Biochemist: The target is heptaprenyl diphosphate synthase component 1 from Oceanobacillus, possibly a single domain of it: MTARLDIYHLKELLREKMRHAYLYKHIEKPILDQAKLILLTEIIDETSLTTSQKESYIITAMLVQVALDTHEKVPATSKVDEDKGRKVAGQLNVLAGDYYSGLYYLLLSEMKEIVLIHKLANAIKEINENKMKLYYNEASTFEDYLNILTNIESLLITSVANYVDNNAYESIYREWILTNCLLREKQNYLQYGNSLLIDAGFHYTDKENKEDVLAIVNEKIGGSLQKLSLFMENYANKETILGQAIQELLKENSTLAEEG

The starting binder is a nanobody, numbered sequentially rather than by an antibody scheme: DVQLVESGGGLVQAGGSLRLSCAASGFTFSNFAMYWGRQAPGKGREWVSGITANGISTAYASSVKGRFTISRDNAKNTLYLQMNNLKPEDTALYYCARESLTNPGSYYWGQGTQVTVSS

Modelled complex:
């Protein structure tokens, strides 16, 4: 069965659902996590759901993800006293996250999918529990940190996969998410000089500077890419959107894949 | 490998018509929305038109709406741009594009095909 869902169409539907004139004036528009959207589309498109149901499931899960991401935003601390401006921006991010949460609850009530609602609520709870593990420094190694991070980033999607009974490739789903998370954090560091992942790596290693931590992150990316390459040898869905995305990622990062 | 090869450009008088083609390979064409962009001399690249994977929905820049028609043939892995009532300001290198799956906001572009509209 060929894919019937259009990533561009889904991105536009999400953008229109999230549009709010007041919030757009005062905070940056949310960035949609395309790697997670690709994965949800792969998982859902193989189901026997109607096209309308498929779109609703994907849009709802992505809005949950956006709500979680928006609630985590905190304005950067300035060397100049900006307490009032910082408090307003922080409060607007909380309100934006609450707004997006309201949108996904509305979509769920229209679908009347009680079991899905409970699955997503449980996933959010587990995500928050894993976030608290990182907050209280319960990771003992950088590998433990990455495991907890992967749980945080993947639980919403793996819960949807379990709900629709399409979870046979959960390990490749998790690896896809981890690889993209590592690449995103690397790009954030290279572009802005800041990355929570690089900071965590600095904490858990005996490195004297963040560039040496970046080398460790590159090694982890290479290892993750190598695992994706091995999985592709037996992945039945090579011609799907996820299969194409993995192949493109491997080609774009061939030097790091060779190192891993 | 994603490959996009544009053709059909050329020199045409104002008011004339051209039909551009883009042959796609290295990916499952029917899974993707496709786009046309253009770059006039001394200017940045601008979006011209887009079409959904199934061909049902289309969009156009205001400067070309009503004159240009985007279409696709998924059986032939080919994207088209019919350009009517061409104006000198339409002179540009025209590119077929597909969005990157791994780097949002980035595109795979073809080499482009030159369209020159004489007054």
């Amino acid at each position: 069965m060929t894919a019937r869902l259009d990533i561009y169409h889904l991105k536009e539907l999400l953008r229109e659902k999230m549009r709010h004139a007041y919030l757009y004036k005062h905070i940056e528009k949310p960035i949609l996590d395309q790697a997670k959207l690709i994965l949800l589309t792969e998982i859902i498109d193989e189901t026997s759901l109607t096209t309308s149901q498929k779109e609703s499931y994907i849009i709802t899960a992505m809005l949950v993800q956006v709500a979680l991401d928006t609630h985590e935003k905190v304005p950067a601390t300035s060397k100049v006293d900006e307490d009032k401006g910082r408090k307003v921006a922080g409060q607007l991010n909380v309100l934006a996250g609450d707004y997006y949460s309201g949108l996904y609850y509305l979509l769920l009530s229209e679908m009347k999918e009680i079991v899905l609602i409970h699955k997503l609520a449980n996933a959010i709870k587990e995500i928050n529990e894993n976030k608290m593990k990182l907050y209280y420094n319960e990771a003992s190694t950088f590998e433990d940190y990455l495991n907890i991070l992967t749980n945080i980033e993947s639980l919403l999607i793996t819960s949807v996969a379990n709900y629709v009974d399409n979870n046979a490739y959960e390990s490749i789903y998790r690896e896809w998410i981890l690889t993209n998370c590592l690449l995103r954090e690397k790009q954030n560091y290279l572009q802005y000089g800041n990355s929570l992942l690089i900071d965590a790596g600095f904490h858990y290693t005996d490195k004297e500077n963040k560039e040496d931590v970046l080398a460790i992150v590159n090694e982890k990316i290479g290892g993750s890419l190598q695992k994706l390459s091995l999985f592709m040898e037996n992945y039945a869905n090579k011609e799907t959107i996820l299969g194409q995305a993995i192949q493109e990622l491997l080609k774009e990062n061939s030097t790091l894949a060779e190192e891993g | 490998d994603v490959q996009l090869v544009e053709s059909g450009g050329g020199l045409v008088q104002a008011g004339g018509s051209l039909r551009l083609s883009c042959a796609a390979s290295g990916f499952t064409f029917s899974n993707f929305a496709m786009y046309w962009g253009r770059q006039a001399p001394g200017k940045g690249r601008e979006w011209v038109s887009g079409i959904t994977a199934n061909g049902i929905s289309t969009a156009y820049a205001s400067s070309v709406k009503g004159r240009f028609t985007i279409s696709r043939d998924n059986a032939k892995n080919t994207l088209y741009l019919q350009m009517n009532n061409l104006k000198p300001e339409d002179t540009a290198l025209y590119y077929c594009a597909r969005e990157s799956l791994t780097n949002p906001g980035s595109y795979y572009w073809g080499q482009g095909t030159q369209v020159t509209v004489s007054s």

Where does it sit?

Structural biologist: All structures and outcomes here are computed, and none is confirmed by experiment. The site is mostly helical. Target Ile38, Ile241, Ala245 and Leu249 offer a nonpolar surface, bordered by Tyr8, Gln34, Gln244 and the acidic Glu248 and Glu252. The binder engages it mainly through its CDR1 and CDR3 loops. Each candidate carries one swap on the template, meaning the best design so far.

Biochemist: Binder Pro104, in CDR3, rests against target Gln34. Could P104W weaken the interaction?

Structural biologist: Yes, it is predicted to. The tryptophan has no reliable placement, so contacts cannot explain the loss. The loop may need proline's rigidity or small size.

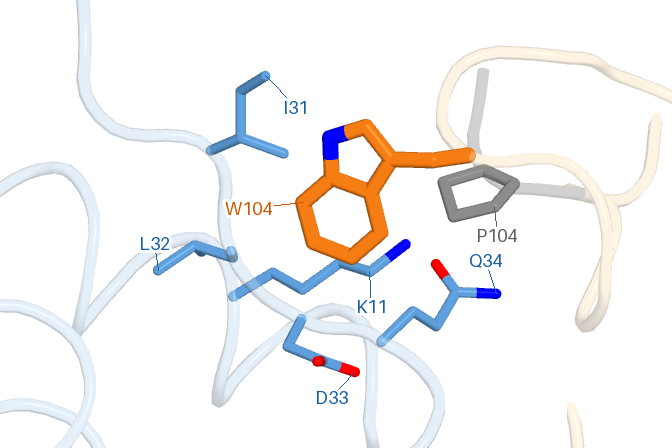
P104W near target Lys11, Asp33 and Gln34, with the old side chain gray, the new one orange and target residues blue. In every panel, a dashed line is a polar contact in that particular model; a bond that most other predictions lack is treated as absent in the text.

Biochemist: In CDR1, binder Thr28 hydrogen-bonds to the backbone of target Glu239. What is the expected outcome of T28R?

Structural biologist: Probably unchanged binding. Arginine lies against Glu239 but approaches the positive target Arg4, and binder Tyr108 loses its hydrogen bond to target Glu252. Gains and losses may cancel.

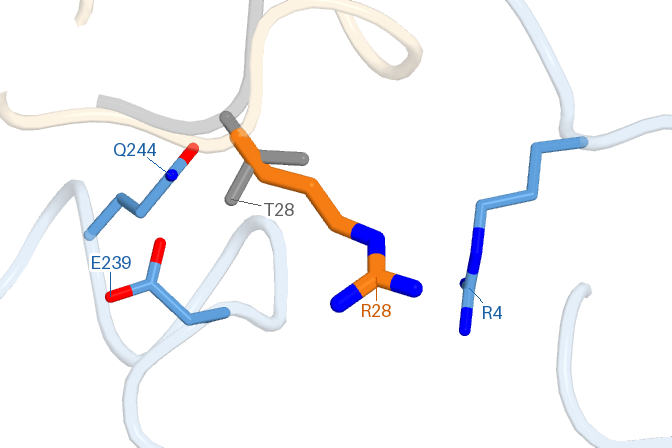
T28R with target Arg4, Glu239 and Gln244.

Biochemist: In CDR3, the backbone of binder Ser100 hydrogen-bonds to target Gln34. How does S100K stack up against the template?

Structural biologist: Roughly level in predicted binding. Lysine keeps that backbone bond, which may explain the tolerance. Binder Leu101 gains contact with target Glu248, while binder Tyr108 loses its bond to target Glu252.

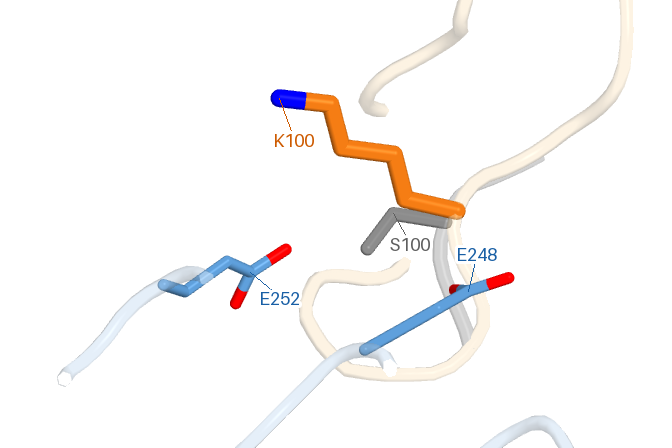
S100K with target Glu248 and Glu252.

Biochemist: Next door, binder Leu101 nestles among target Ile38, Ile241, Gln244 and Ala245, its backbone bonded to Gln34. Could L101F weaken the interaction?

Structural biologist: Yes, predicted binding falls sharply. No dependable pose emerges, but the pocket may be shaped for a branched side chain rather than a larger, flat ring.

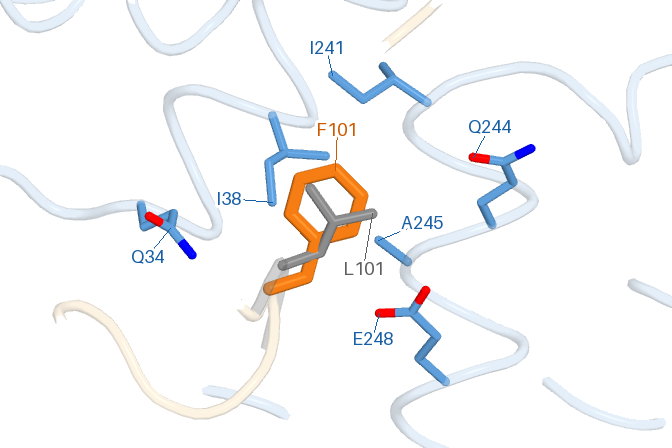
L101F with target Ile38, Ile241, Gln244 and Ala245.

Biochemist: What should we expect from L101D, replacing the same leucine in that pocket?

Structural biologist: Greatly diminished binding is expected. Aspartate cannot be placed with confidence; burying a charge among nonpolar side chains is presumably costly.

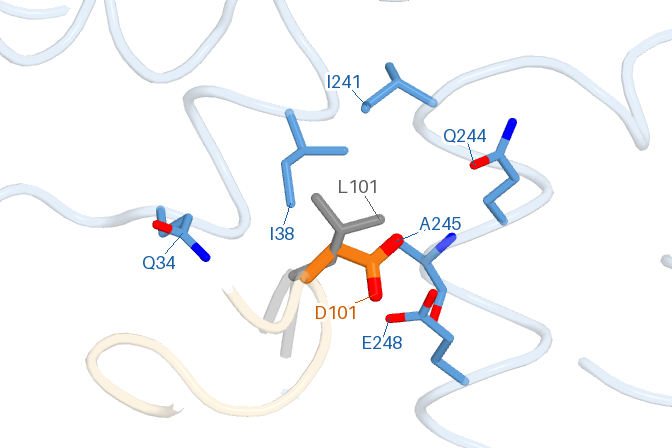
L101D laid onto the template's pose, with target Ile38, Ile241 and Ala245.

Biochemist: Back at binder Ser100, with its backbone bond to target Gln34, how does S100N compare with the template?

Structural biologist: Behind it in predicted binding. Asparagine's position is uncertain, and so is the cause. Size alone seems unlikely, since the longer lysine is tolerated.

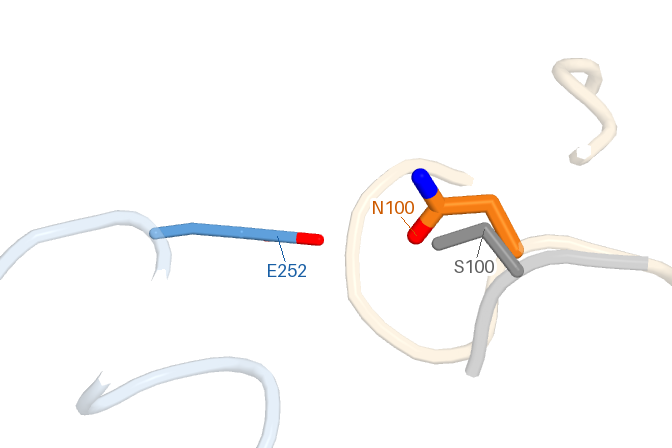
S100N with target Glu252.

Biochemist: Binder Ala33, in CDR1, touches target Tyr8. Could A33P weaken the interaction?

Structural biologist: Unlikely; it is predicted to strengthen it, and this candidate becomes the template. Proline keeps the Tyr8 contact and binder Phe32 joins in, although binder Tyr35 leaves that ring and binder Ala53 releases target Asp6. Proline may stiffen the loop in a shape that suits Tyr8.

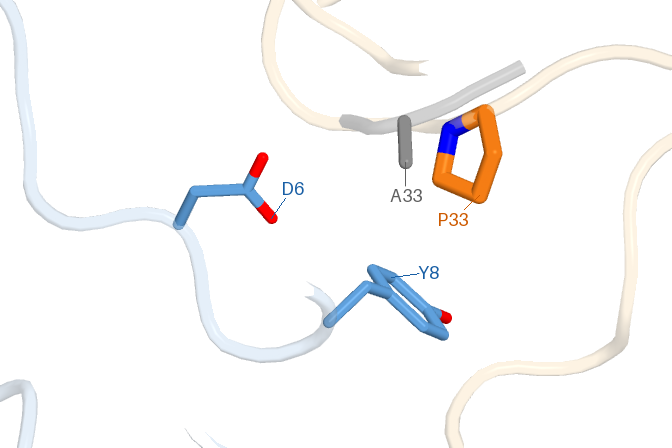
A33P with target Asp6 and Tyr8.

Biochemist: In this template, binder Tyr108 of CDR3 leans on target Glu248. What is the expected outcome of Y108W?

Structural biologist: Binding is predicted to stay similar. Tryptophan only grazes target Glu248 and Glu252, while binder Asn31 gains a hydrogen bond to the backbone of target Glu239. The larger ring seems to add little.

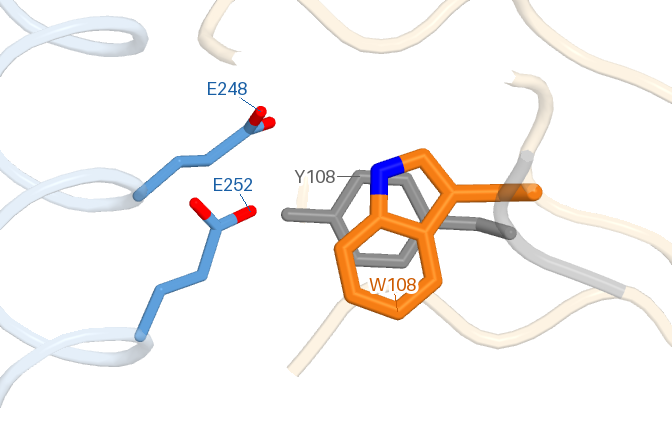
Y108W with target Glu248 and Glu252.

Biochemist: Binder Leu101 still sits among target Ile38, Ile241, Gln244 and Ala245. How does L101N stack up?

Structural biologist: Far behind the template in predicted binding, with no trustworthy pose. Asparagine is neutral and roughly leucine's size, so together the swaps here suggest that both nonpolar character and shape matter.

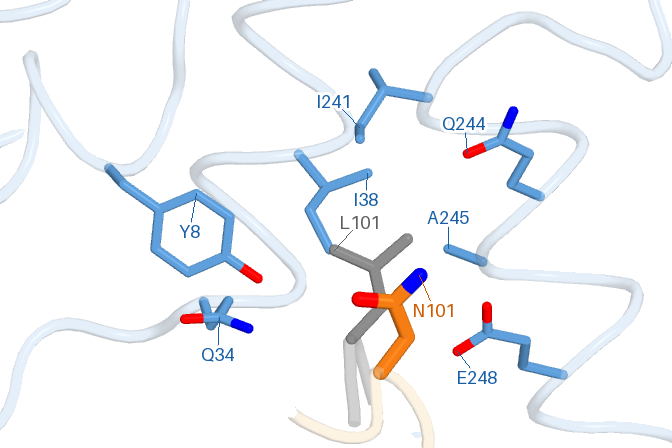
L101N laid onto the template's pose, with target Ile38, Ile241 and Ala245.

Biochemist: Binder Thr102, in CDR3, now touches target Ala245 and Leu249 and hydrogen-bonds to Glu252. Could T102I weaken the interaction?

Structural biologist: Unlikely; modelled binding improves, and T102I joins A33P in the template. Isoleucine gives up the hydrogen bond but lies against target Ala245, Glu248, Leu249 and Glu252. Broader nonpolar contact along that helix probably outweighs the lost bond.

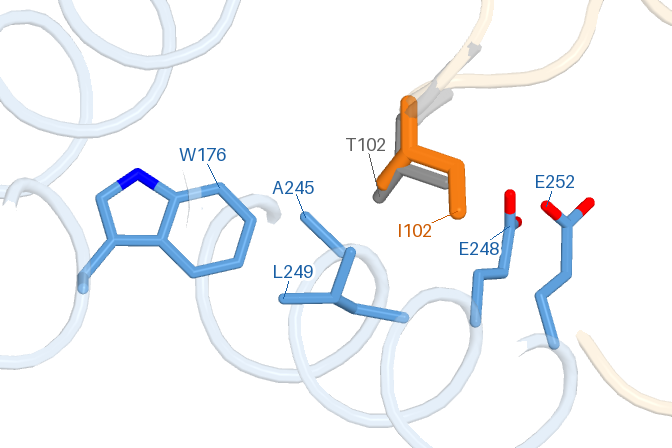
T102I with target Trp176, Ala245, Glu248, Leu249 and Glu252.

Biochemist: Binder Ser100 now only brushes target Gln34, Glu248 and Glu252. What should we expect from S100D?

Structural biologist: Much weaker predicted binding. Aspartate makes a backbone bond to Gln34 but puts negative charge near both glutamates. Binder Thr28 and Leu101 lose hydrogen bonds to target Gln244 and Glu248, respectively, and new CDR1 contacts apparently cannot compensate. Repulsion would fit lysine being tolerated, though it cannot explain the loss with neutral asparagine.

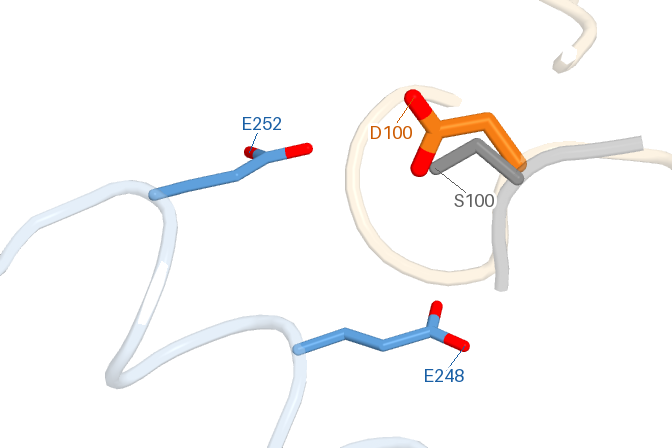
S100D with target Glu248 and Glu252.

Biochemist: Binder Thr28 now hydrogen-bonds to target Gln244 through both backbone and side chain. How does T28R compare with this template?

Structural biologist: Roughly level again in predicted binding, so threonine stays. Arginine forms a salt bridge with target Glu239, perhaps offset by the lost bonds and the nearby positive charge of target Arg4.

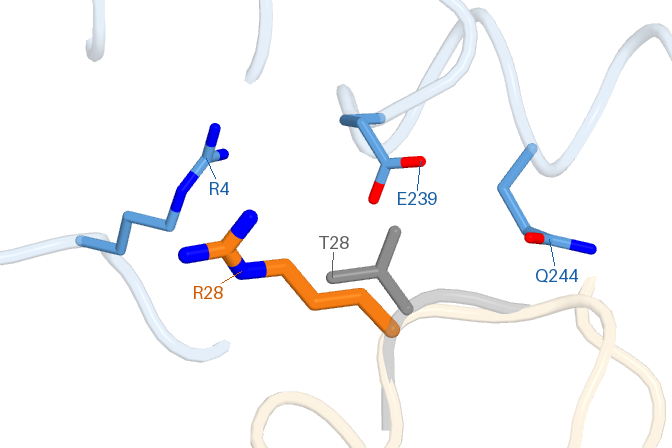
T28R with target Arg4, Glu239 and Gln244.

Biochemist: Binder Tyr108 now both touches and hydrogen-bonds to target Glu248. Could Y108N weaken the interaction?

Structural biologist: Unlikely; it is expected to stay similar. Asparagine makes no lasting target contact, and binder Thr28 and Leu101 lose bonds to target Gln244 and Glu248. Tyrosine stays, but with tryptophan also tolerated, its contacts look dispensable.

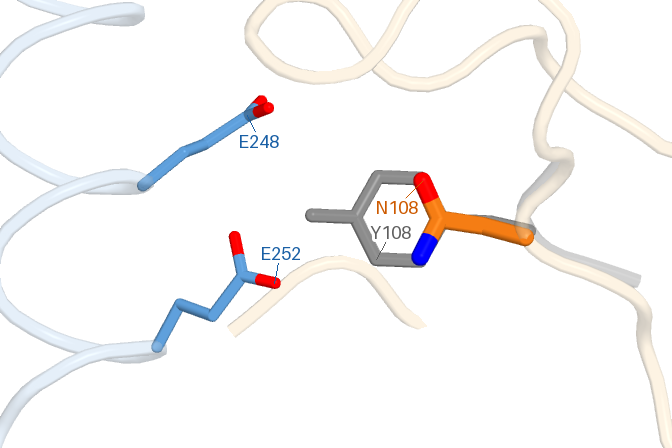
Y108N with target Glu248 and Glu252.

Biochemist: Binder Asn31, in CDR1, hydrogen-bonds to target Arg4 and the backbone of Glu239. What is the expected outcome of N31Q?

Structural biologist: Improved binding is predicted, and the swap is kept. Glutamine hydrogen-bonds to target Gln244 instead. Its extra methylene may let the amide reach a better-placed partner, beside the leucine pocket.

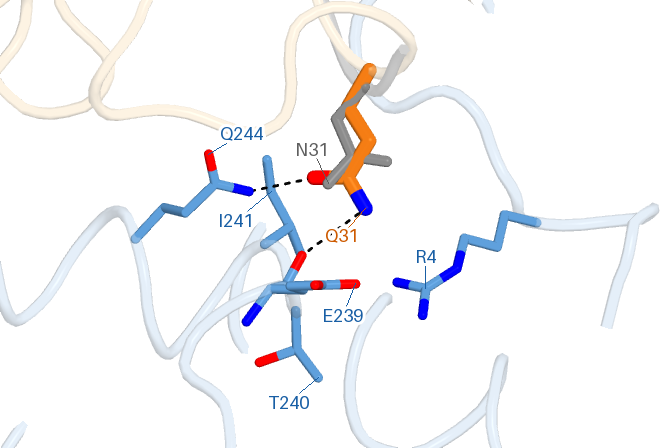
N31Q with target Arg4, Glu239 and Gln244.

Biochemist: Which design comes out best overall?

Structural biologist: A33P+T102I+N31Q, whose predicted binding is far better than the starting design's, although confidence in its modelled interface is only moderate: DVQLVESGGGLVQAGGSLRLSCAASGFTFSQFPMYWGRQAPGKGREWVSGITANGISTAYASSVKGRFTISRDNAKNTLYLQMNNLKPEDTALYYCARESLINPGSYYWGQGTQVTVSS

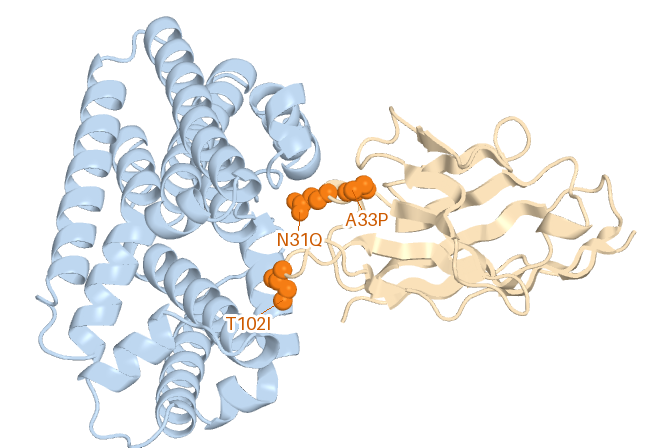
The whole complex, with the target pale blue, the binder pale orange and the A33P+T102I+N31Q side chains as orange spheres.

Biochemist: So what does this target want from a binder?

Structural biologist: The predictions favor a branched, nonpolar pair in CDR3: binder Leu101 against target Ile38, Ile241 and Ala245, and binder Ile102 along the helix at target Leu249. In CDR1, they favor rigid Pro33 beside Phe32, both on target Tyr8, and the longer amide of binder Gln31 bonding to target Gln244. Salt bridges from binder Asp1 and Arg98 to target Lys251 and Glu248 persist, though no swap tests them.

Binder positions 28 and 108 tolerate the swaps tried, without gain. The predictions argue against phenylalanine or polar side chains at binder position 101, tryptophan at 104, and asparagine or especially aspartate at 100, next to the target's acidic pair.